# Tuning a minibinder against a bacterial response regulatory domain

The target is a response regulatory domain-containing protein from candidate phyla bacteria, possibly just one domain of it.

Target sequence: MSSISSRDDVFLGGVRVLVVDDSGPVRGLMTEILEQYGAAVTTVSSASEALEILAHERPDVLVSDLEMPDKDGYWLIGQIRGLPPWRGGATPAAALTGLTGPEERARILRAGFQYHIEKPVAPRKLAGIVAILAKAQSP

Starting binder: NELSEEEKRKIADAAWWARMGAAFIIKIRRRGGKPSPRLIKIYEELQKLLRELGMDDEADEIEKEVKENQ

Modelled complex:
């Protein structure tokens, strides 16, 4: 009897997340996970679409895959960071990737992401990172 | 052996997502919940992608875990 995990559960109510990934089922899974924690999730299939949506919807957090056809996650974050803050240029962003190592991490952070999420990542940890990023934007 | 590094990463990525979907379904069931029809469909699509990459044995292993948890 008794549950301990409910006190440690992440809560994303009121947090708007933009997820960028070229795989439909992956976008769906990310949505299911983040919505379970209370987030409002928008997904897009390309970096170009992400730029358009970011300008209109002004998400609280961006989660982007790095490896996408045509324009990758590095291109995307470079475009975003070129925007003024009131146009979304300071949107907290995490890169989700299977690439590892200190050089790749340094490149990700230098590109303008605040967090490097290495695959695999547990659903609760993914939601926790989103929560951290959303709070950094608040102050 | 004929697989490029890019193809190897694609296979690893597909396996990871299928396992994550399965783990999420199992977590919901263990907490006494019922995964949504949308989540089940997503899991099935992830399994299909893994099989299309030639990873039937791994897909079968993942499916066995899901069935053992209802």
């Amino acid at each position: 009897m008794s549950s301990i995990s409910s006190r440690d559960d992440v809560f994303l109510g009121g947090v708007r997340v933009l997820v960028v990934d070229d795989s439909g089922p992956v976008r769906g899974l990310m949505t299911e996970i983040l919505e379970q924690y209370g987030a409002a999730v928008t997904t897009v299939s390309s970096a170009s679409e992400a730029l358009e949506i970011l300008a209109h919807e002004r998400p609280d957090v961006l989660v982007s895959d790095l490896e996408m056809p045509d324009k990758d996650g590095y291109w995307l974050i470079g475009q975003i960071r070129g925007l003024p803050p009131w146009r979304g240029g300071a949107t907290p962003a995490a890169a989700l990737t299977g690439l590892t190592g200190p050089e790749e991490r340094a490149r990700i952070l230098r590109a303008g992401f605040q967090y490097h999420i290495e695959k695999p990542v547990a659903p609760r940890k993914l939601a926790g990172i989103v929560a951290i990023l959303a709070k950094a934007q608040s102050p | 052996n004929e697989l490029s590094e890019e193809e190897k990463r694609k296979i690893a990525d597909a396996a990871w997502w299928a396992r994550m979907g399965a783990a999420f379904i199992i977590k919901i069931r263990r907490r006494g919940g019922k995964p949504s029809p949308r989540l089940i469909k997503i899991y099935e699509e992830l399994q299909k992608l893994l099989r299309e990459l030639g990873m039937d044995d791994e897909a079968d292993e993942i499916e066995k875990e899901v069935k053992e948890n209802q």

Every structure and binding outcome here is a computer prediction rather than a measurement.

## Round 1: Y43F

A first look at Y43F predicts that it helps binding. This position in the binder's second helix makes no steady target contact as either tyrosine or phenylalanine, and elsewhere binder R31 loses its salt bridge to target D9. The contacts don't explain the gain, though dropping the hydroxyl might suit the binder's own packing. Y43F becomes the running best.

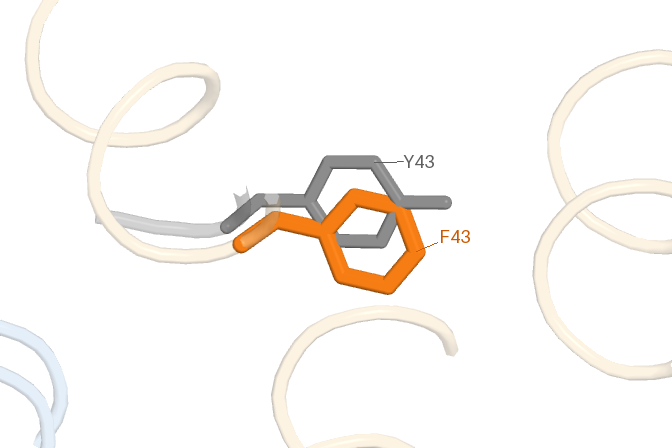
Y43F, with the old side chain in gray and the new in orange; target residues are blue in these close-ups, but none is near enough to appear here. In every panel, a dashed line is a polar contact in that particular model; some don't hold up in repeat predictions, and the text doesn't count them.

## Round 2: F24L

For the binder carrying F24L, predicted association is strongly disfavored relative to the running best. In the first helix, F24 lies against target E32, I33, Q36 and P123. Leucine reaches only E32 and I33, and although binder I28 picks up Q36, this patch seems to need the broad aromatic ring. F24 stays.

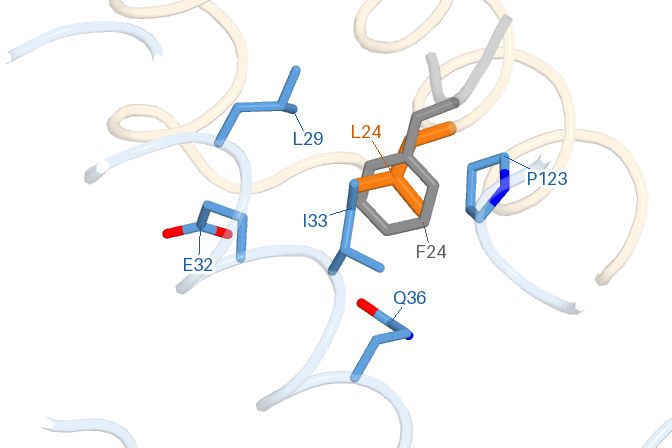
F24L with target L29, E32, I33, Q36 and P123.

## Round 3: R31K

Here R31K keeps predicted binding about level. R31, in the first helix, has no steady target contact in the running best. Lysine forms a salt bridge with target D8 but also sits near the positive target R124, so attraction and repulsion may cancel. The mutation is not kept.

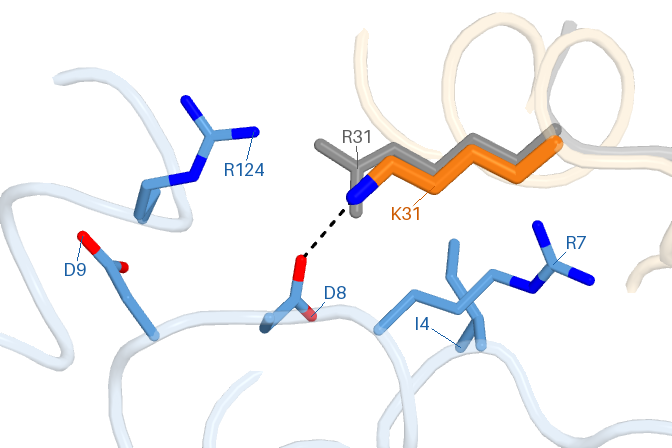
R31K with target D8, D9 and R124 among its neighbors.

## Round 4: R38H

R38H appears to hurt binding in the model. From the second helix, R38 rests against target E32 and forms salt bridges with both E32 and target E35. Histidine, shorter and mostly neutral, still touches E32 but makes neither bridge. Its ring may also sit awkwardly here, and this mutation cannot separate shape from charge. R38 stays.

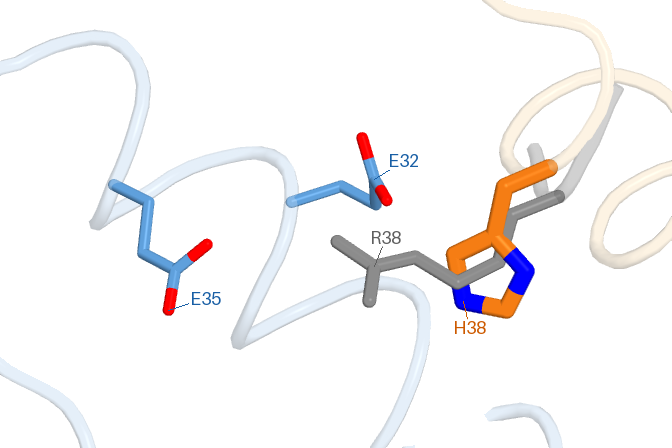
R38H with target E32 and E35.

## Round 5: W17F

With W17F, computed association is less favorable than for the running best. W17, in the first helix, nestles among target V26, L29, M30, L96 and K119, a largely hydrophobic patch. The smaller phenylalanine loses M30, suggesting that it underfills the site. Among other shifts, binder K27 lets go of target Y37 and binder E45 of target P25. The tryptophan is retained.

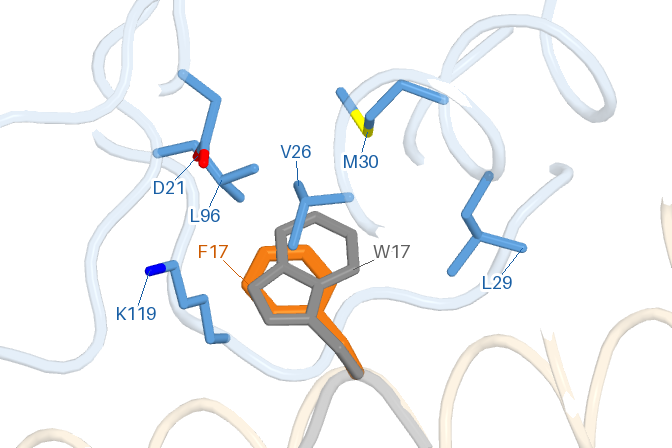
W17F with target D21, V26, L29, M30, L96 and K119.

## Round 6: R38Y

Here R38Y sharply lowers predicted binding. Like histidine, tyrosine touches target E32 without forming either of arginine's salt bridges. Binder L39 also loses E32, while binder M20 gains target L126. A bulky, rigid ring may crowd this edge of the interface, so R38 remains.

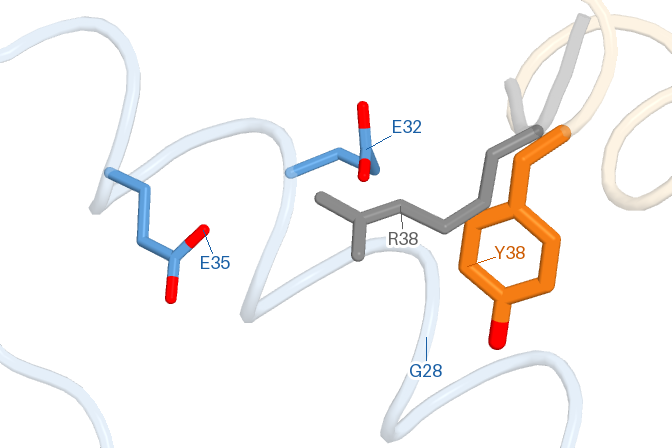
R38Y with target G28, E32 and E35.

## Round 7: S36Q

A check on S36Q predicts weaker binding. Binder S36, in the loop between the first two helices, hydrogen-bonds to target E32, whereas glutamine only grazes it. The longer side chain probably cannot put its donor where serine holds its hydroxyl. S36 stays.

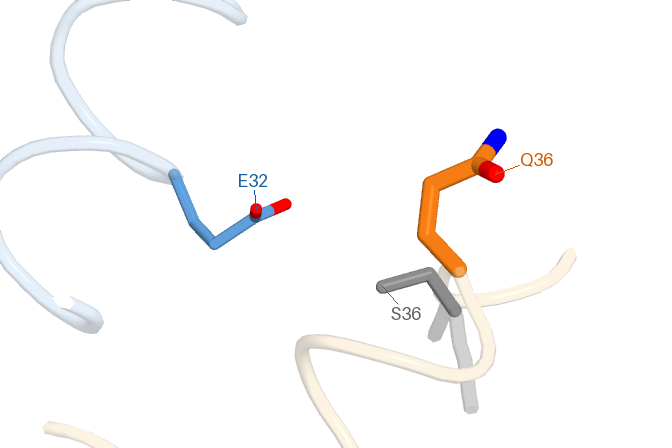
S36Q with target E32.

## Round 8: I42P

For the I42P binder, modelled association falls far behind the running best. I42 sits in the second helix, against target P25, G28 and L29. The proline variant yields no reliable bound structure, so its contacts are unknown. Proline lacks the backbone hydrogen that a helix needs, and it probably distorts this one while also removing a hydrophobic contact. It is discarded.

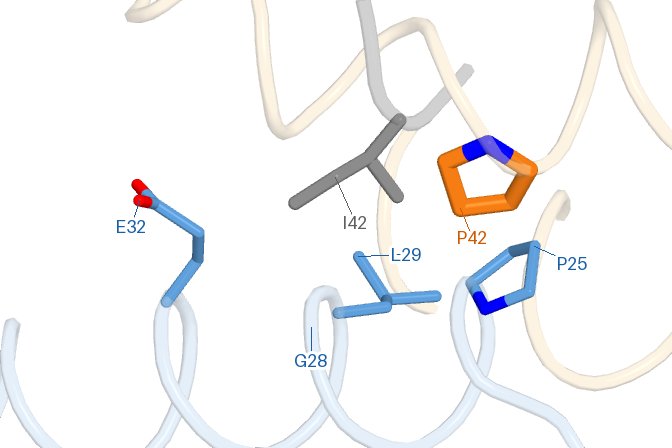
I42P laid onto the earlier design's pose, with target P25, G28, L29 and E32.

## Round 9: E45N

Here E45N lowers predicted binding. Glutamate and asparagine both lie against target P25 from the binder's second helix, so the contacts don't account for the drop. The lost negative charge could matter, as could asparagine's weak taste for helices. E45 stays.

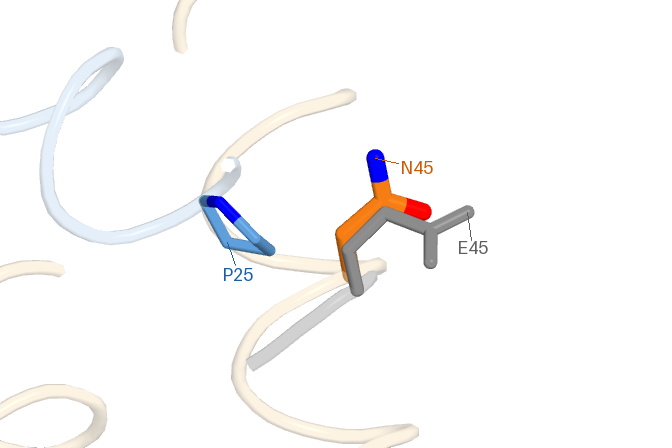
E45N with target P25.

## Round 10: E45I

E45I also seems to hurt binding in the model. Isoleucine keeps the contact with target P25 and gains no new partner. A hydrophobic side chain might look a natural match for a proline ring, but it doesn't make up for the glutamate, and it is not adopted.

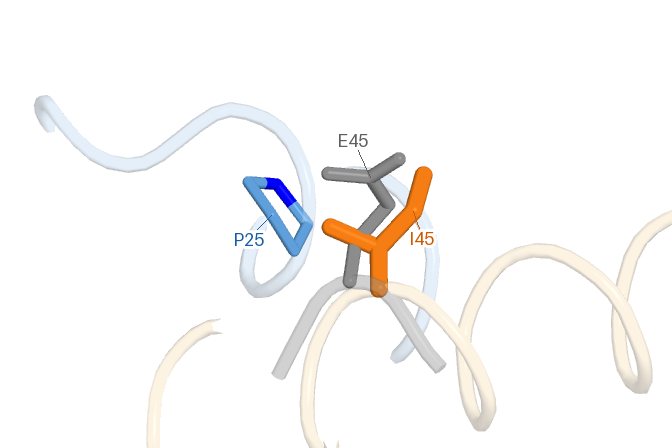
E45I with target P25.

## Round 11: E45L

With E45L, predicted association is far less favorable than for the running best. Leucine, too, touches target P25. It is comfortable in helices, so helix preference alone cannot explain the losses at this position. All three replacements remove the negative charge, which is a plausible common cause, though no salt bridge to the target confirms it. E45 remains.

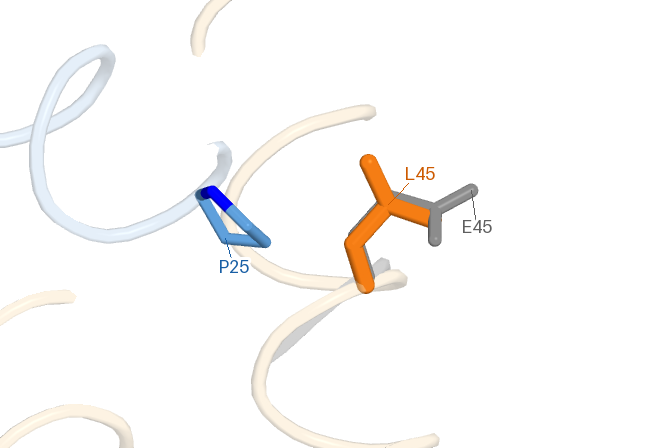
E45L with target P25.

## Round 12: K27M

Here K27M raises predicted binding. K27, in the first helix, hydrogen-bonds to target Y37, which methionine merely brushes. In the starting design, however, the lysine also lay near the positive target R124. Removing that repulsion may be worth more than the hydrogen bond, even though binder R31 now comes close to R124. K27M joins Y43F in the running best.

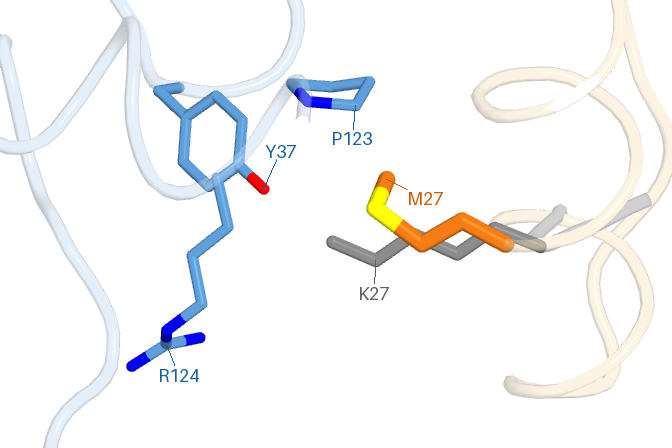
K27M with target Y37, P123 and R124.

## Round 13: W16A

On a quick pass, W16A is predicted to help binding. W16, in the first helix, touches target G98, K119 and P120, and alanine keeps the last two despite its size. Binder M20 shifts too, gaining target P120 and leaving target L29 and I33. Perhaps the large ring kept the helix from settling against this target loop. W16A is carried forward.

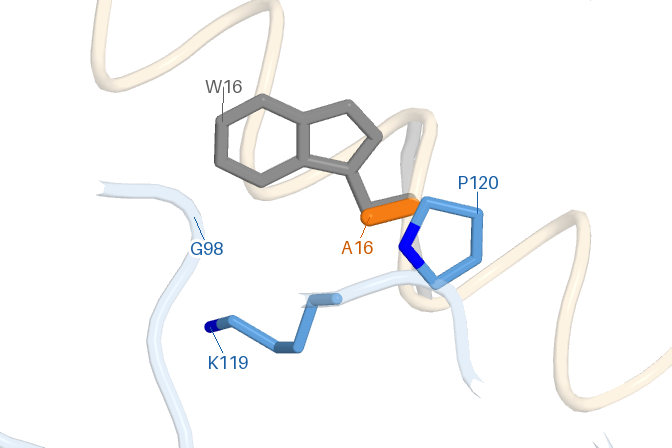
W16A with target G98, K119 and P120.

## Round 14: R38T

For the binder carrying R38T, computed association is on par with the running best. By now R38 bridges only to target E32. Threonine hardly reaches that residue, but binder S36 regains a hydrogen bond to it and may compensate. The salt bridge therefore looks dispensable in this design, hinting that ring shape contributed to the histidine and tyrosine losses. With no clear gain, R38 stays.

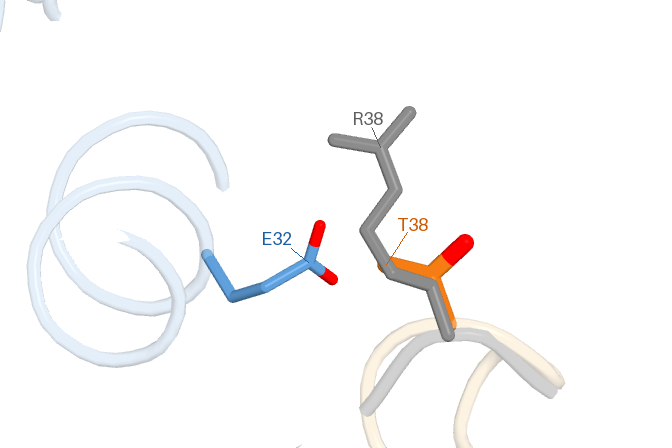
R38T with target E32.

## Round 15: R9K

Here R9K holds predicted binding steady. R9, early in the first helix, forms a salt bridge with target E67. Lysine preserves it and also leans against E67, so either positive side chain seems to serve. The running best keeps R9.

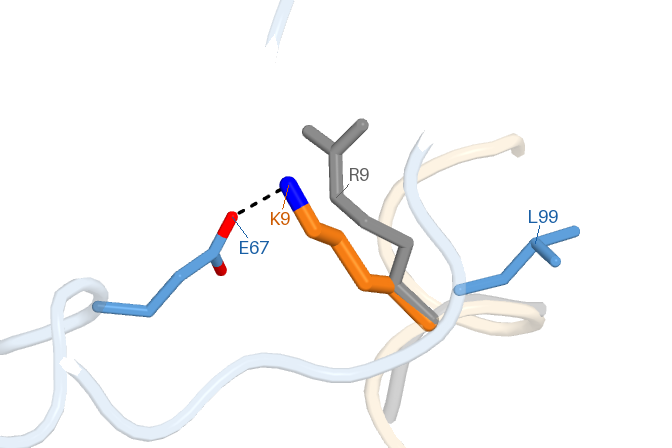
R9K with target E67 and L99.

## Round 16: K10A

K10A looks binding-neutral in the model. Neither lysine nor alanine makes steady target contact from this spot in the first helix, which probably explains the indifference. The mutation is not taken up.

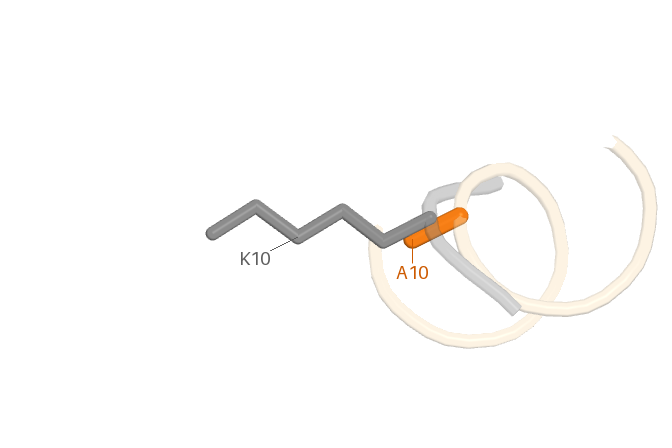
K10A, with no target residue near enough to be drawn.

## The resulting design

The overall best carries Y43F, K27M and W16A. Its modelled interface is confident, and it is predicted to bind far better than the starting binder.

Final binder: NELSEEEKRKIADAAAWARMGAAFIIMIRRRGGKPSPRLIKIFEELQKLLRELGMDDEADEIEKEVKENQ

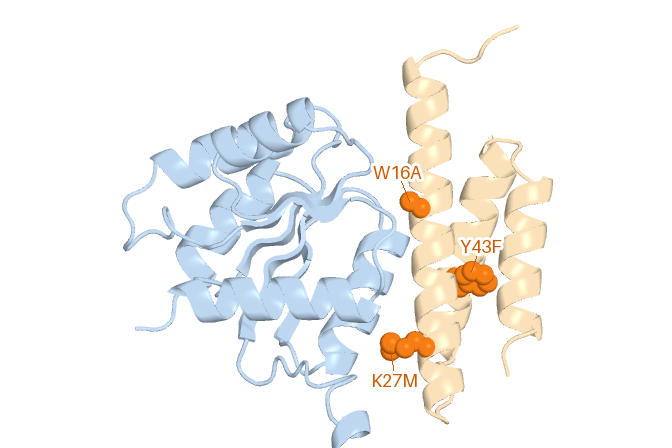
The final complex, with the target in pale blue, the binder in pale orange and the side chains that differ from the start as orange spheres.

## What this target wants

The predictions favor two large aromatics on the binder's first helix: tryptophan at 17, against target V26, L29, M30, L96 and K119, and phenylalanine at 24, against target E32, I33, Q36 and P123. Bulk is not welcome everywhere, since alanine beats tryptophan at binder position 16, beside target K119 and P120.

On the second helix, the models favor keeping I42 against target G28 and L29, and glutamate at 45 beside target P25. Binder L39 and L46 add packing, though neither was mutated. Phenylalanine is preferred to tyrosine at 43, despite making no steady target contact.

Around the edges, either arginine or lysine at binder position 9 pairs with target E67, while neutral methionine does better than lysine at 27, near target R124. Serine is favored over glutamine at binder position 36, and arginine or threonine suits 38.

The changes the predictions warn against in the binder are smaller side chains at 17 or 24, aromatic rings at 38, proline at 42, and uncharged replacements for E45.